# Nanobody design against a pyruvate/ketoisovalerate oxidoreductase domain

The target is pyruvate/ketoisovalerate oxidoreductase catalytic domain-containing protein.

Target sequence: MNIRFTGFGGQGIILSGVIYGWAAILDNKNAIQTQSYGSSARGGACKCDVIIQDSYIYELVPSGNDILVAFSQPAFEKYKKSLIKNGLLFYDSDLVNIDKFDAESYSISATDIAFKEFGQKLFANIIMLGFLNAKTSIINPEAIEESIRHYVPSKFADTNIKAFKLGMKLN

Starting nanobody, numbered sequentially rather than by an antibody scheme: QVQLVESGGGLVQAGDSLRLSCAASGRTGGLRAMGWFRQAPGKERERVASIDLSSGSTDYADSVKGRFTISRDNAKRTLYLQMNTLKPEDTAVYYCAALLLRMWLYWGQGTQVTVSS

Modelled complex:
Amino acid sequence: MNIRFTGFGGQGIILSGVIYGWAAILDNKNAIQTQSYGSSARGGACKCDVIIQDSYIYELVPSGNDILVAFSQPAFEKYKKSLIKNGLLFYDSDLVNIDKFDAESYSISATDIAFKEFGQKLFANIIMLGFLNAKTSIINPEAIEESIRHYVPSKFADTNIKAFKLGMKLN
Amino acid sequence: QVQLVESGGGLVQAGDSLRLSCAASGRTGGLRAMGWFRQAPGKERERVASIDLSSGSTDYADSVKGRFTISRDNAKRTLYLQMNTLKPEDTAVYYCAALLLRMWLYWGQGTQVTVSS
């Protein structure tokens, strides 16, 4: 399973990947995460890849993404071809227009919901993480909550867990 | 979430037949295949048979080709494994599994098959 989180720097793309990768370990799976920061000319698009393997079957080098999560139009345009045939696209509908892109897709207004529910747009990535997990059930939700507590500052942990749980309830 | 429940295991003699069933419930996006795996004591879990949910294409381990048949009933959401000409080497716990995208993510609890000589 290869999952790519992508967007601009400052949208918590790396944090989403780190949280999700550690949550997979807590859920007794093998996981590897890799990071890449975009440079200059394309608006600084960044990505974080999380490779998850179950404990019974190993894949050393998966090609392409099974799941692509997009938080910016430039990142979607840069990375959309990395999605495998019959892969899943997740995107923030406030920030991304997929137009005629042929993929099974799921979207939420993660940025608008983050602002309305928590007063800050920065929770959009964690809301999306909840939505992703509700649609795919790859990782036990309690493992993701524990990973959030591990990686976010303790004063923000409860709010981030509320954002995650809200994302799990969205359609 | 997808939940899988196996049934139909038991104790049989070499040469006998068994039919395993797997009841599937729930739904998720990206479900691509279903299959049967088995694990004998002290051995790694191995794929026995699989069926692609879009094309219906089947695949079998060499050790079961010509003896085992995988099939599904979409109306009942049930996967089957017809096991003919059973051998003592077929003794294992048999697991139903579902492939999410490129990962076998969903597993049943397993059903024991024991083949005596």
């Amino acid at each position: 399973m290869n999952i790519r989180f992508t967007g601009f720097g400052g949208q918590g793309i790396i944090l989403s990947g780190v949280i999700y990768g550690w949550a997979a370990i807590l859920d007794n799976k093998n996981a590897i995460q890799t990071q890449s920061y975009g440079s200059s000319a394309r608006g600084g698009a960044c990505k974080c890849d999380v490779i998850i393997q179950d404990s019974y079957i190993y894949e050393l080098v998966p090609s392409g993404n099974d799941i692509l999560v997009a938080f910016s139009q430039p990142a979607f345009e840069k990375y959309k071809k990395s999605l495998i045939k019959n892969g899943l696209l997740f995107y923030d509908s406030d920030l991304v227009n997929i137009d005629k892109f042929d993929a099974e897709s799921y979207s939420i207004s993660a940025t608008d919901i983050a602002f309305k529910e928590f007063g800050q747009k920065l929770f959009a990535n964690i809301i999306m993480l909840g939505f992703l997990n509700a649609k795919t059930s790859i990782i036990n939700p309690e493992a993701i909550e524990e990973s959030i507590r591990h990686y976010v500052p303790s004063k923000f942990a409860d709010t981030n867990i509320k954002a995650f749980k809200l994302g799990m309830k969205l359609n | 979430q997808v939940q899988l429940v196996e049934s139909g295991g038991g104790l049989v003699q070499a040469g006998d037949s068994l039919r395993l069933s797997c009841a599937a419930s729930g739904r998720t996006g990206g479900l691509r295949a279903m299959g049967w795996f088995r694990q004998a004591p002290g051995k790694e879990r191995e794929r026995v048979a699989s069926i692609d949910l879009s094309s219906g294409s089947t695949d079998y381990a060499d050790s079961v080709k010509g003896r085992f048949t995988i099939s599904r009933d979409n109306a009942k959401r049930t996967l089957y494994l017809q096991m003919n000409t059973l051998k003592p080497e077929d003794t294992a716990v048999y697991y139903c599994a579902a492939l999410l995208l490129r990962m076998w993510l969903y597993w049943g609890q397993g059903t024991q098959v024991t083949v005596s000589s």

All structures and effects on binding here are computed, so they are presumably reasonable estimates but not measurements.

## G29Q + M103T

According to the structural model, G29Q + M103T increases binding to the target. In CDR1, G29 only grazes the surface, whereas Q29 lies against target Y106 and K135, hydrogen bonding to the former and, backbone to backbone, to the latter. In CDR3, M103 spreads across target M1, K29, I52, Q53 and D54. The smaller T103 keeps only M1 but hydrogen bonds to its backbone. The new polar contacts may outweigh the lost packing, which includes binder Q1 against target S137. This variant becomes the reference.

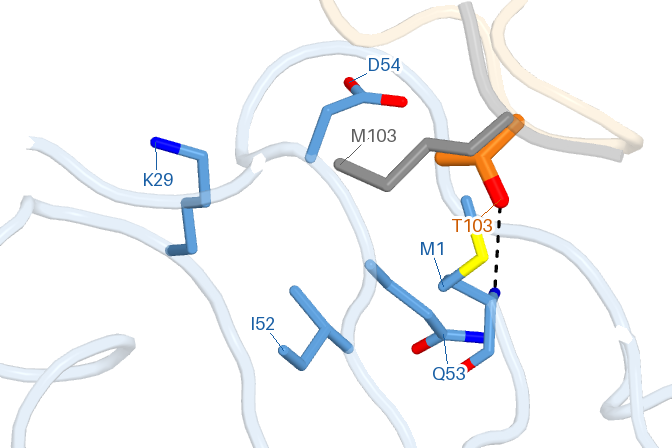
M103T beside target M1, K29, I52, Q53 and D54, with the old side chain gray, the new one orange and target residues blue. Only one of the repeated predictions is pictured each time, with dashes for its possible hydrogen bonds; the text follows the consensus of the predictions, so the two can differ.

## G30D + L105I + Y106F

After G30D + L105I + Y106F, the binder is predicted to hold the target far more loosely than the reference does. The variant has no reliable pose, so only the old contacts offer clues. D30 puts a charge in CDR1 near hydrophobic target L88. In CDR3, I105 reshapes a leucine that rests on target K29 and I138, and F106 replaces a tyrosine that hydrogen bonds to the backbone of target T136 and S137. Their separate effects are unknown, and none is kept.

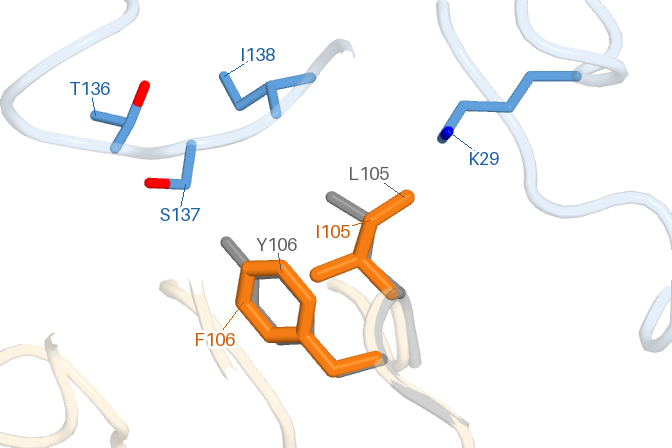
L105I and Y106F laid onto the reference pose, near target K29, T136, S137 and I138.

## T103S + Y106Q

For T103S + Y106Q, predicted binding goes sharply down, and the model cannot place the binder with confidence. In the reference CDR3, T103 hydrogen bonds to the backbone of target M1, and Y106 to that of target T136 and S137. Serine and glutamine can also form hydrogen bonds, so the contacts do not readily explain the drop. The reference stands.

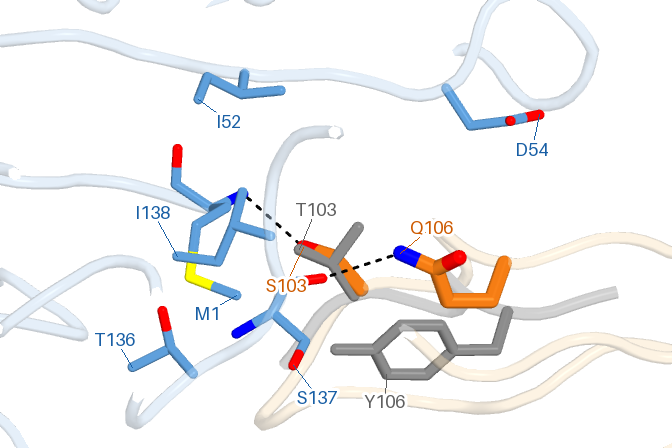
T103S and Y106Q near target M1, T136, S137 and I138.

## Q29K + G30F

The model predicts that Q29K + G30F increases binding. Binder K29 keeps the hydrogen bond to target Y106 but gives up the glutamine's other contacts. Where G30 hardly reaches target L88, F30 settles against target L88, Y106, K135 and T136. Covering this partly hydrophobic patch with a ring plausibly compensates for the losses, including a salt bridge from binder R32 to target E104. Both changes enter the reference.

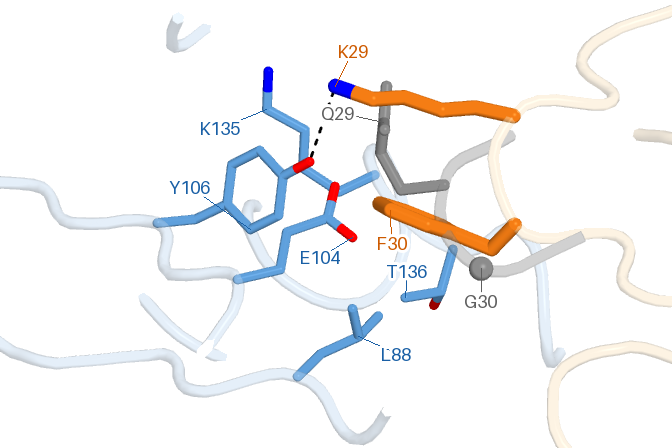
Q29K and G30F with target L88, E104, Y106, K135 and T136.

## L100F + L105Y

With L100F + L105Y, the binder is expected to hold on more loosely than the reference. In CDR3, F100 stays on target M1 but trades I138 for T136. Y105 keeps the leucine's contacts, adds target M1, I52 and Q53, and hydrogen bonds to the backbone of I138. However, binder L101 loses target M1 and I67, suggesting that the larger rings disturb the fit of the loop. Neither change is kept.

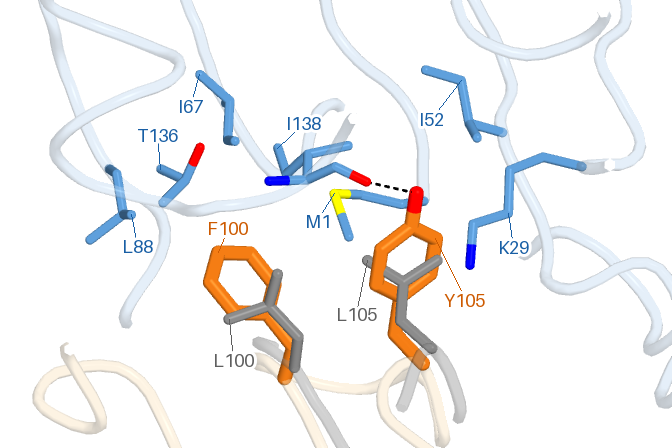
L100F and L105Y among target M1, K29, I52, I67, T136 and I138.

## R32Q + L100A + R102V

The computed effect of R32Q + L100A + R102V is a steep fall in binding, with no dependable pose. In the reference, CDR3 residue R102 forms a salt bridge with target D66 and hydrogen bonds to the backbone of S63 and G64, which a valine side chain cannot do. A100 shortens the leucine touching target M1 and I138, while Q32 replaces a CDR1 arginine bonded to the backbone of target N86. The variant is dropped.

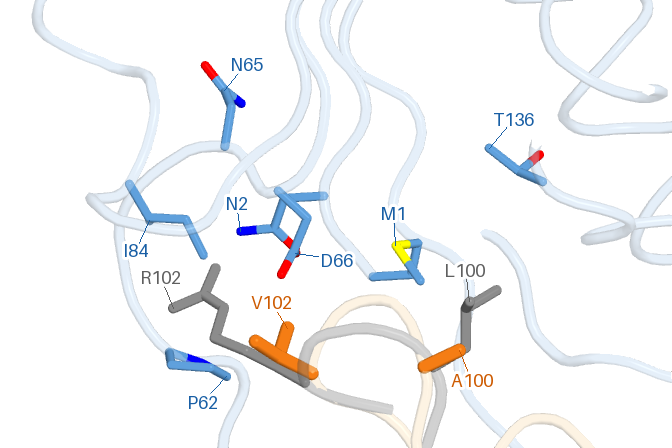
R102V and L100A laid onto the reference pose, near target M1, P62, D66 and I84.

## L101M + R102H + Y106A

According to the model, L101M + R102H + Y106A greatly decreases binding and leaves the pose uncertain. Binder L101 normally nestles among target M1, D66, I67 and L88, where a flexible methionine may fit less well. H102 is shorter than arginine and mostly uncharged, making it a likely poor partner for target D66. A106 removes the tyrosine that bonds to the target backbone. None of these CDR3 changes is kept.

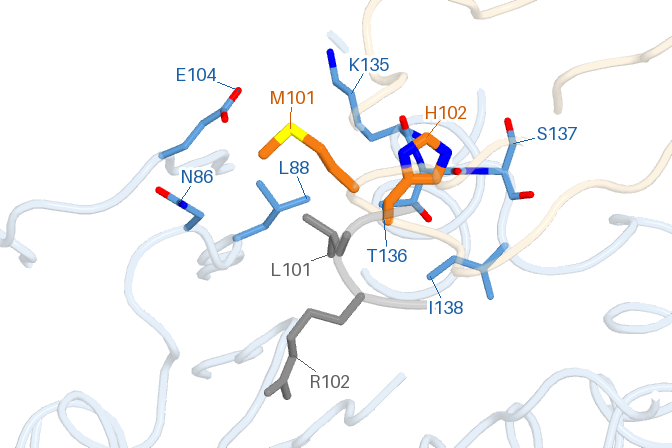
R102H and L101M laid onto the reference pose, with target N86, L88, K135 and T136.

## L100Y + T103Y + L105Y

After L100Y + T103Y + L105Y, the predicted grip is far looser than the reference's. Each tyrosine finds a hydrogen bond on the target: Y100 to the T136 backbone, Y103 to D66 and Y105 to the I138 backbone. But position 103 loses its bond to target M1, binder L101 comes away from target M1 and I67, and binder F30 leaves target K135. The rings all touch target M1 and may crowd it. The reference is unchanged.

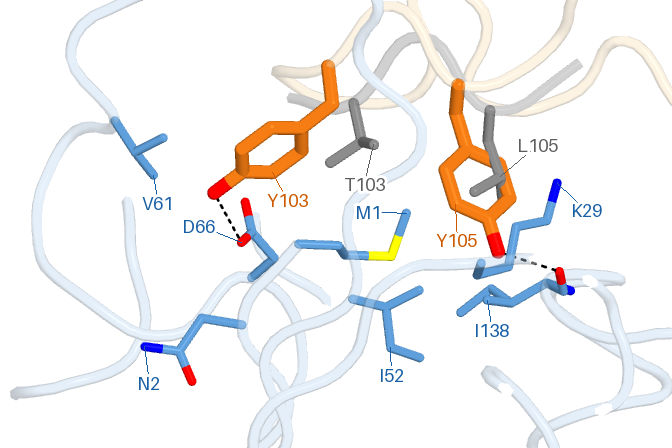
L105Y and T103Y around target M1, K29, I52, D66 and I138.

## L101Y + R102F + L105A

Modelled binding for L101Y + R102F + L105A moves strongly downward, and no trustworthy pose emerges. Y101 may be too large for the leucine's site by target I67 and L88. F102 has no charge to pair with target D66, and A105 is probably too short to reach target K29 and I138. The variant is set aside.

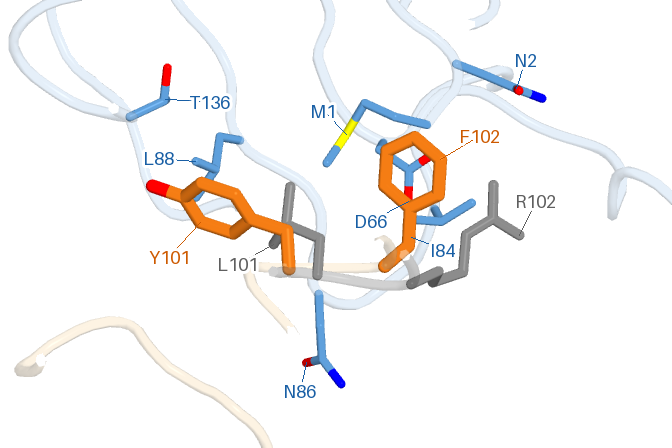
R102F and L101Y laid onto the reference pose, near target M1, D66, I84 and L88.

## L100S + R102L

The model has L100S + R102L greatly decreasing binding, without a settled pose. S100 puts a small polar group where leucine meets hydrophobic target M1 and I138. L102 puts a hydrocarbon where arginine meets target D66 and the loop backbone. Both look chemically mismatched, and neither is kept.

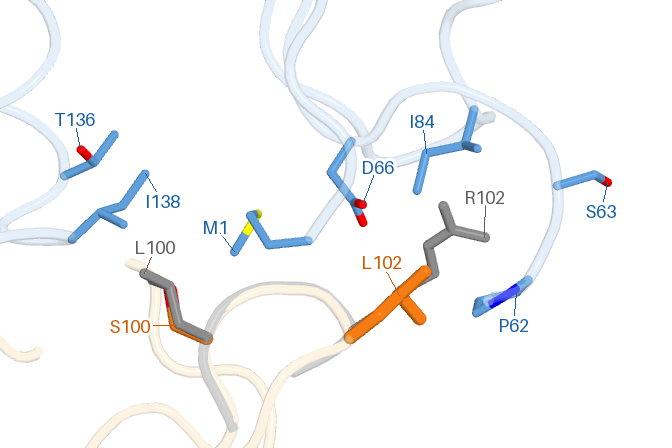
R102L and L100S laid onto the reference pose, near target M1, S63, D66 and I138.

## K29R + R32S + Y106F

After K29R + R32S + Y106F, the binder is predicted to hold on about as tightly as the reference. R29 retains the hydrogen bond to target Y106 and adds a salt bridge to target E104, while S32 loses the bond to target N86. Binder F106 rests against target S137 without the tyrosine's hydrogen bonds. Gains and losses may cancel, or these contacts may matter little. The reference stays.

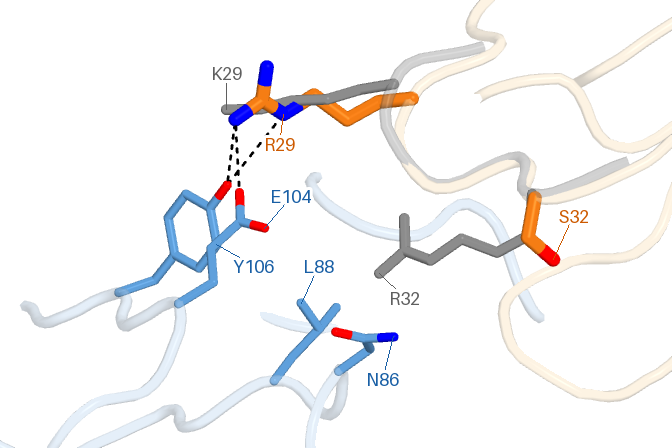
K29R and R32S near target N86, L88, E104 and Y106.

## L99K + T103S + Y106Q

For L99K + T103S + Y106Q, predicted binding goes up. CDR3 position 99 makes no lasting target contact as leucine or lysine. S103 preserves the bond to the target M1 backbone, and Q106 bonds to the backbone of target S137 but no longer T136. Binder L105 leaves target I138 and gains M1 and Q53, while framework R45 gains target I57.

T103S + Y106Q fares badly in the earlier variant, which lacks K99 and the K29/F30 pair. Its effect therefore appears to depend on context, though the contacts do not show how. All three changes join the reference.

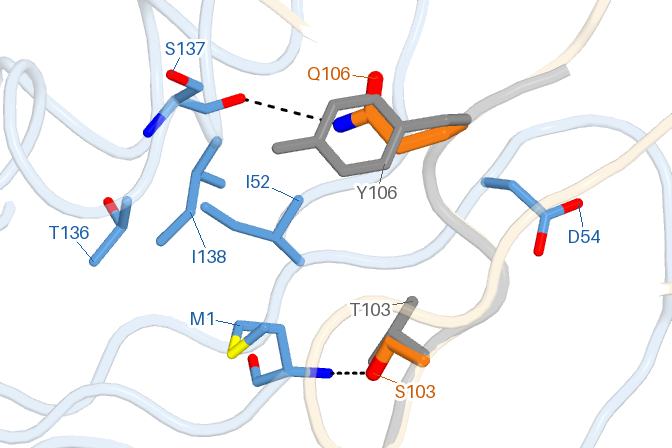
T103S and Y106Q beside target M1, D54, T136, S137 and I138.

## S103F + L105I

According to the model, S103F + L105I greatly decreases binding. F103 touches target M1 and P62 but lacks the serine's hydrogen bond. I105 keeps target K29 while losing M1, Q53 and D54. Binder R102 also stops packing against target D66, and binder W104 leaves target I57, so the loop seems to be unseated. Neither change is kept.

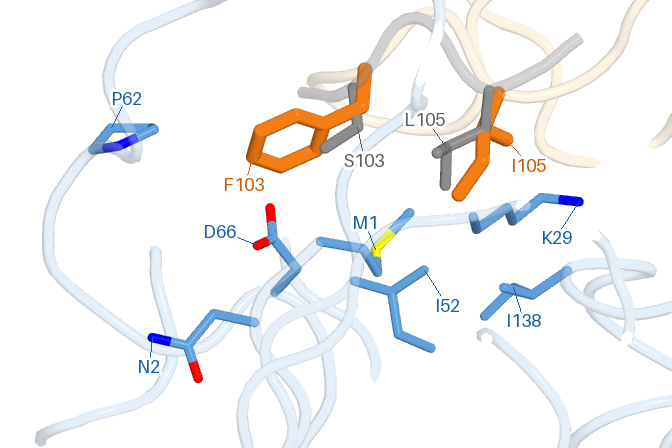
S103F and L105I among target M1, K29, P62 and D66.

## K29T + L101Y + W104M

With K29T + L101Y + W104M, the expected hold is far looser than the reference's, and the pose is unresolved. T29 may be too short to bond with target Y106, and Y101 again adds bulk near target I67 and L88. M104 removes the broad CDR3 ring that lies on target I57. The variant is dropped.

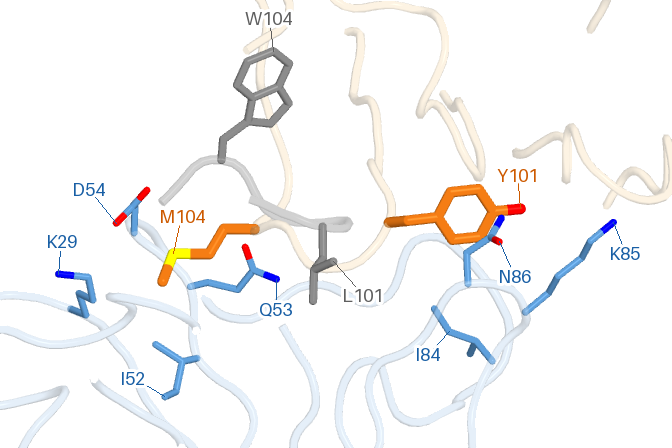
L101Y and W104M with target K29, I52, D54, I84 and N86.

## L100F + R102K

The predicted direction for L100F + R102K is steeply downward. K102 keeps the salt bridge to target D66 and the bond to G64, but bonds to the backbone of P62 instead of S63 and loses I84. F100 adds target T136, yet binder L101, W104 and L105 lose target M1, I57 and K29 respectively. Framework W107 gains a hydrogen bond to target D54. Preserving the charge seems insufficient here, although F100 may share the blame. The reference stands.

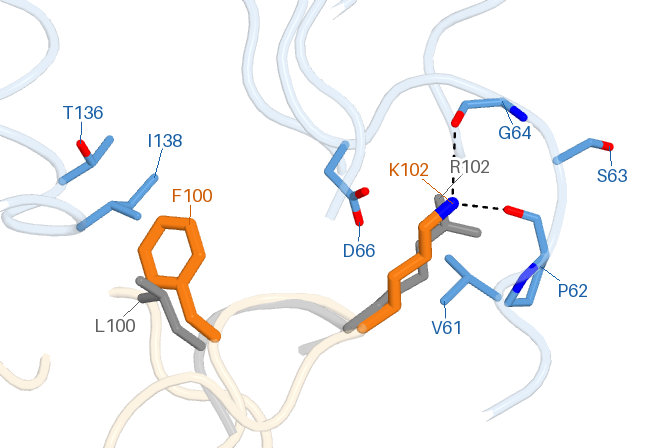
R102K and L100F near target P62, S63, G64, D66, T136 and I138.

## The resulting design

The best design carries G29K + G30F + L99K + M103S + Y106Q. It is predicted to bind far better than the starting nanobody, with a confidently modelled interface.

Final sequence: QVQLVESGGGLVQAGDSLRLSCAASGRTKFLRAMGWFRQAPGKERERVASIDLSSGSTDYADSVKGRFTISRDNAKRTLYLQMNTLKPEDTAVYYCAAKLLRSWLQWGQGTQVTVSS

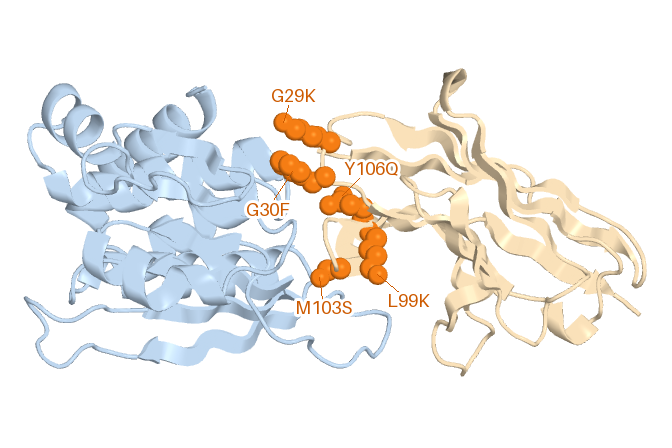
The final complex, with the target pale blue, the binder pale orange and side chains that differ from the start as orange spheres.

## What the target wants from a binder

Every variant combines changes, so preferences at single positions are inferences. The predictions favor a CDR3 with leucines at 100, 101 and 105 around target M1, and arginine at 102 to engage target D66 and the S63 and G64 backbone. Every variant that replaces any of these fares worse.

They also favor a small hydroxyl side chain at binder 103 for the target M1 backbone. In CDR1, phenylalanine at 30 covers the patch by target L88, and a long polar residue at 29 reaches target Y106. Binder 106 can be tyrosine, phenylalanine or glutamine, depending on context. Binder W104 and framework F37, R45 and W107 cover target Y56 and I57 between them.

The changes to avoid are aromatic rings at binder 100, 101, 103 and 105, shrinking the leucines, and replacing R102. Extra hydrogen bonds do not appear to repay disturbing the fit of L101.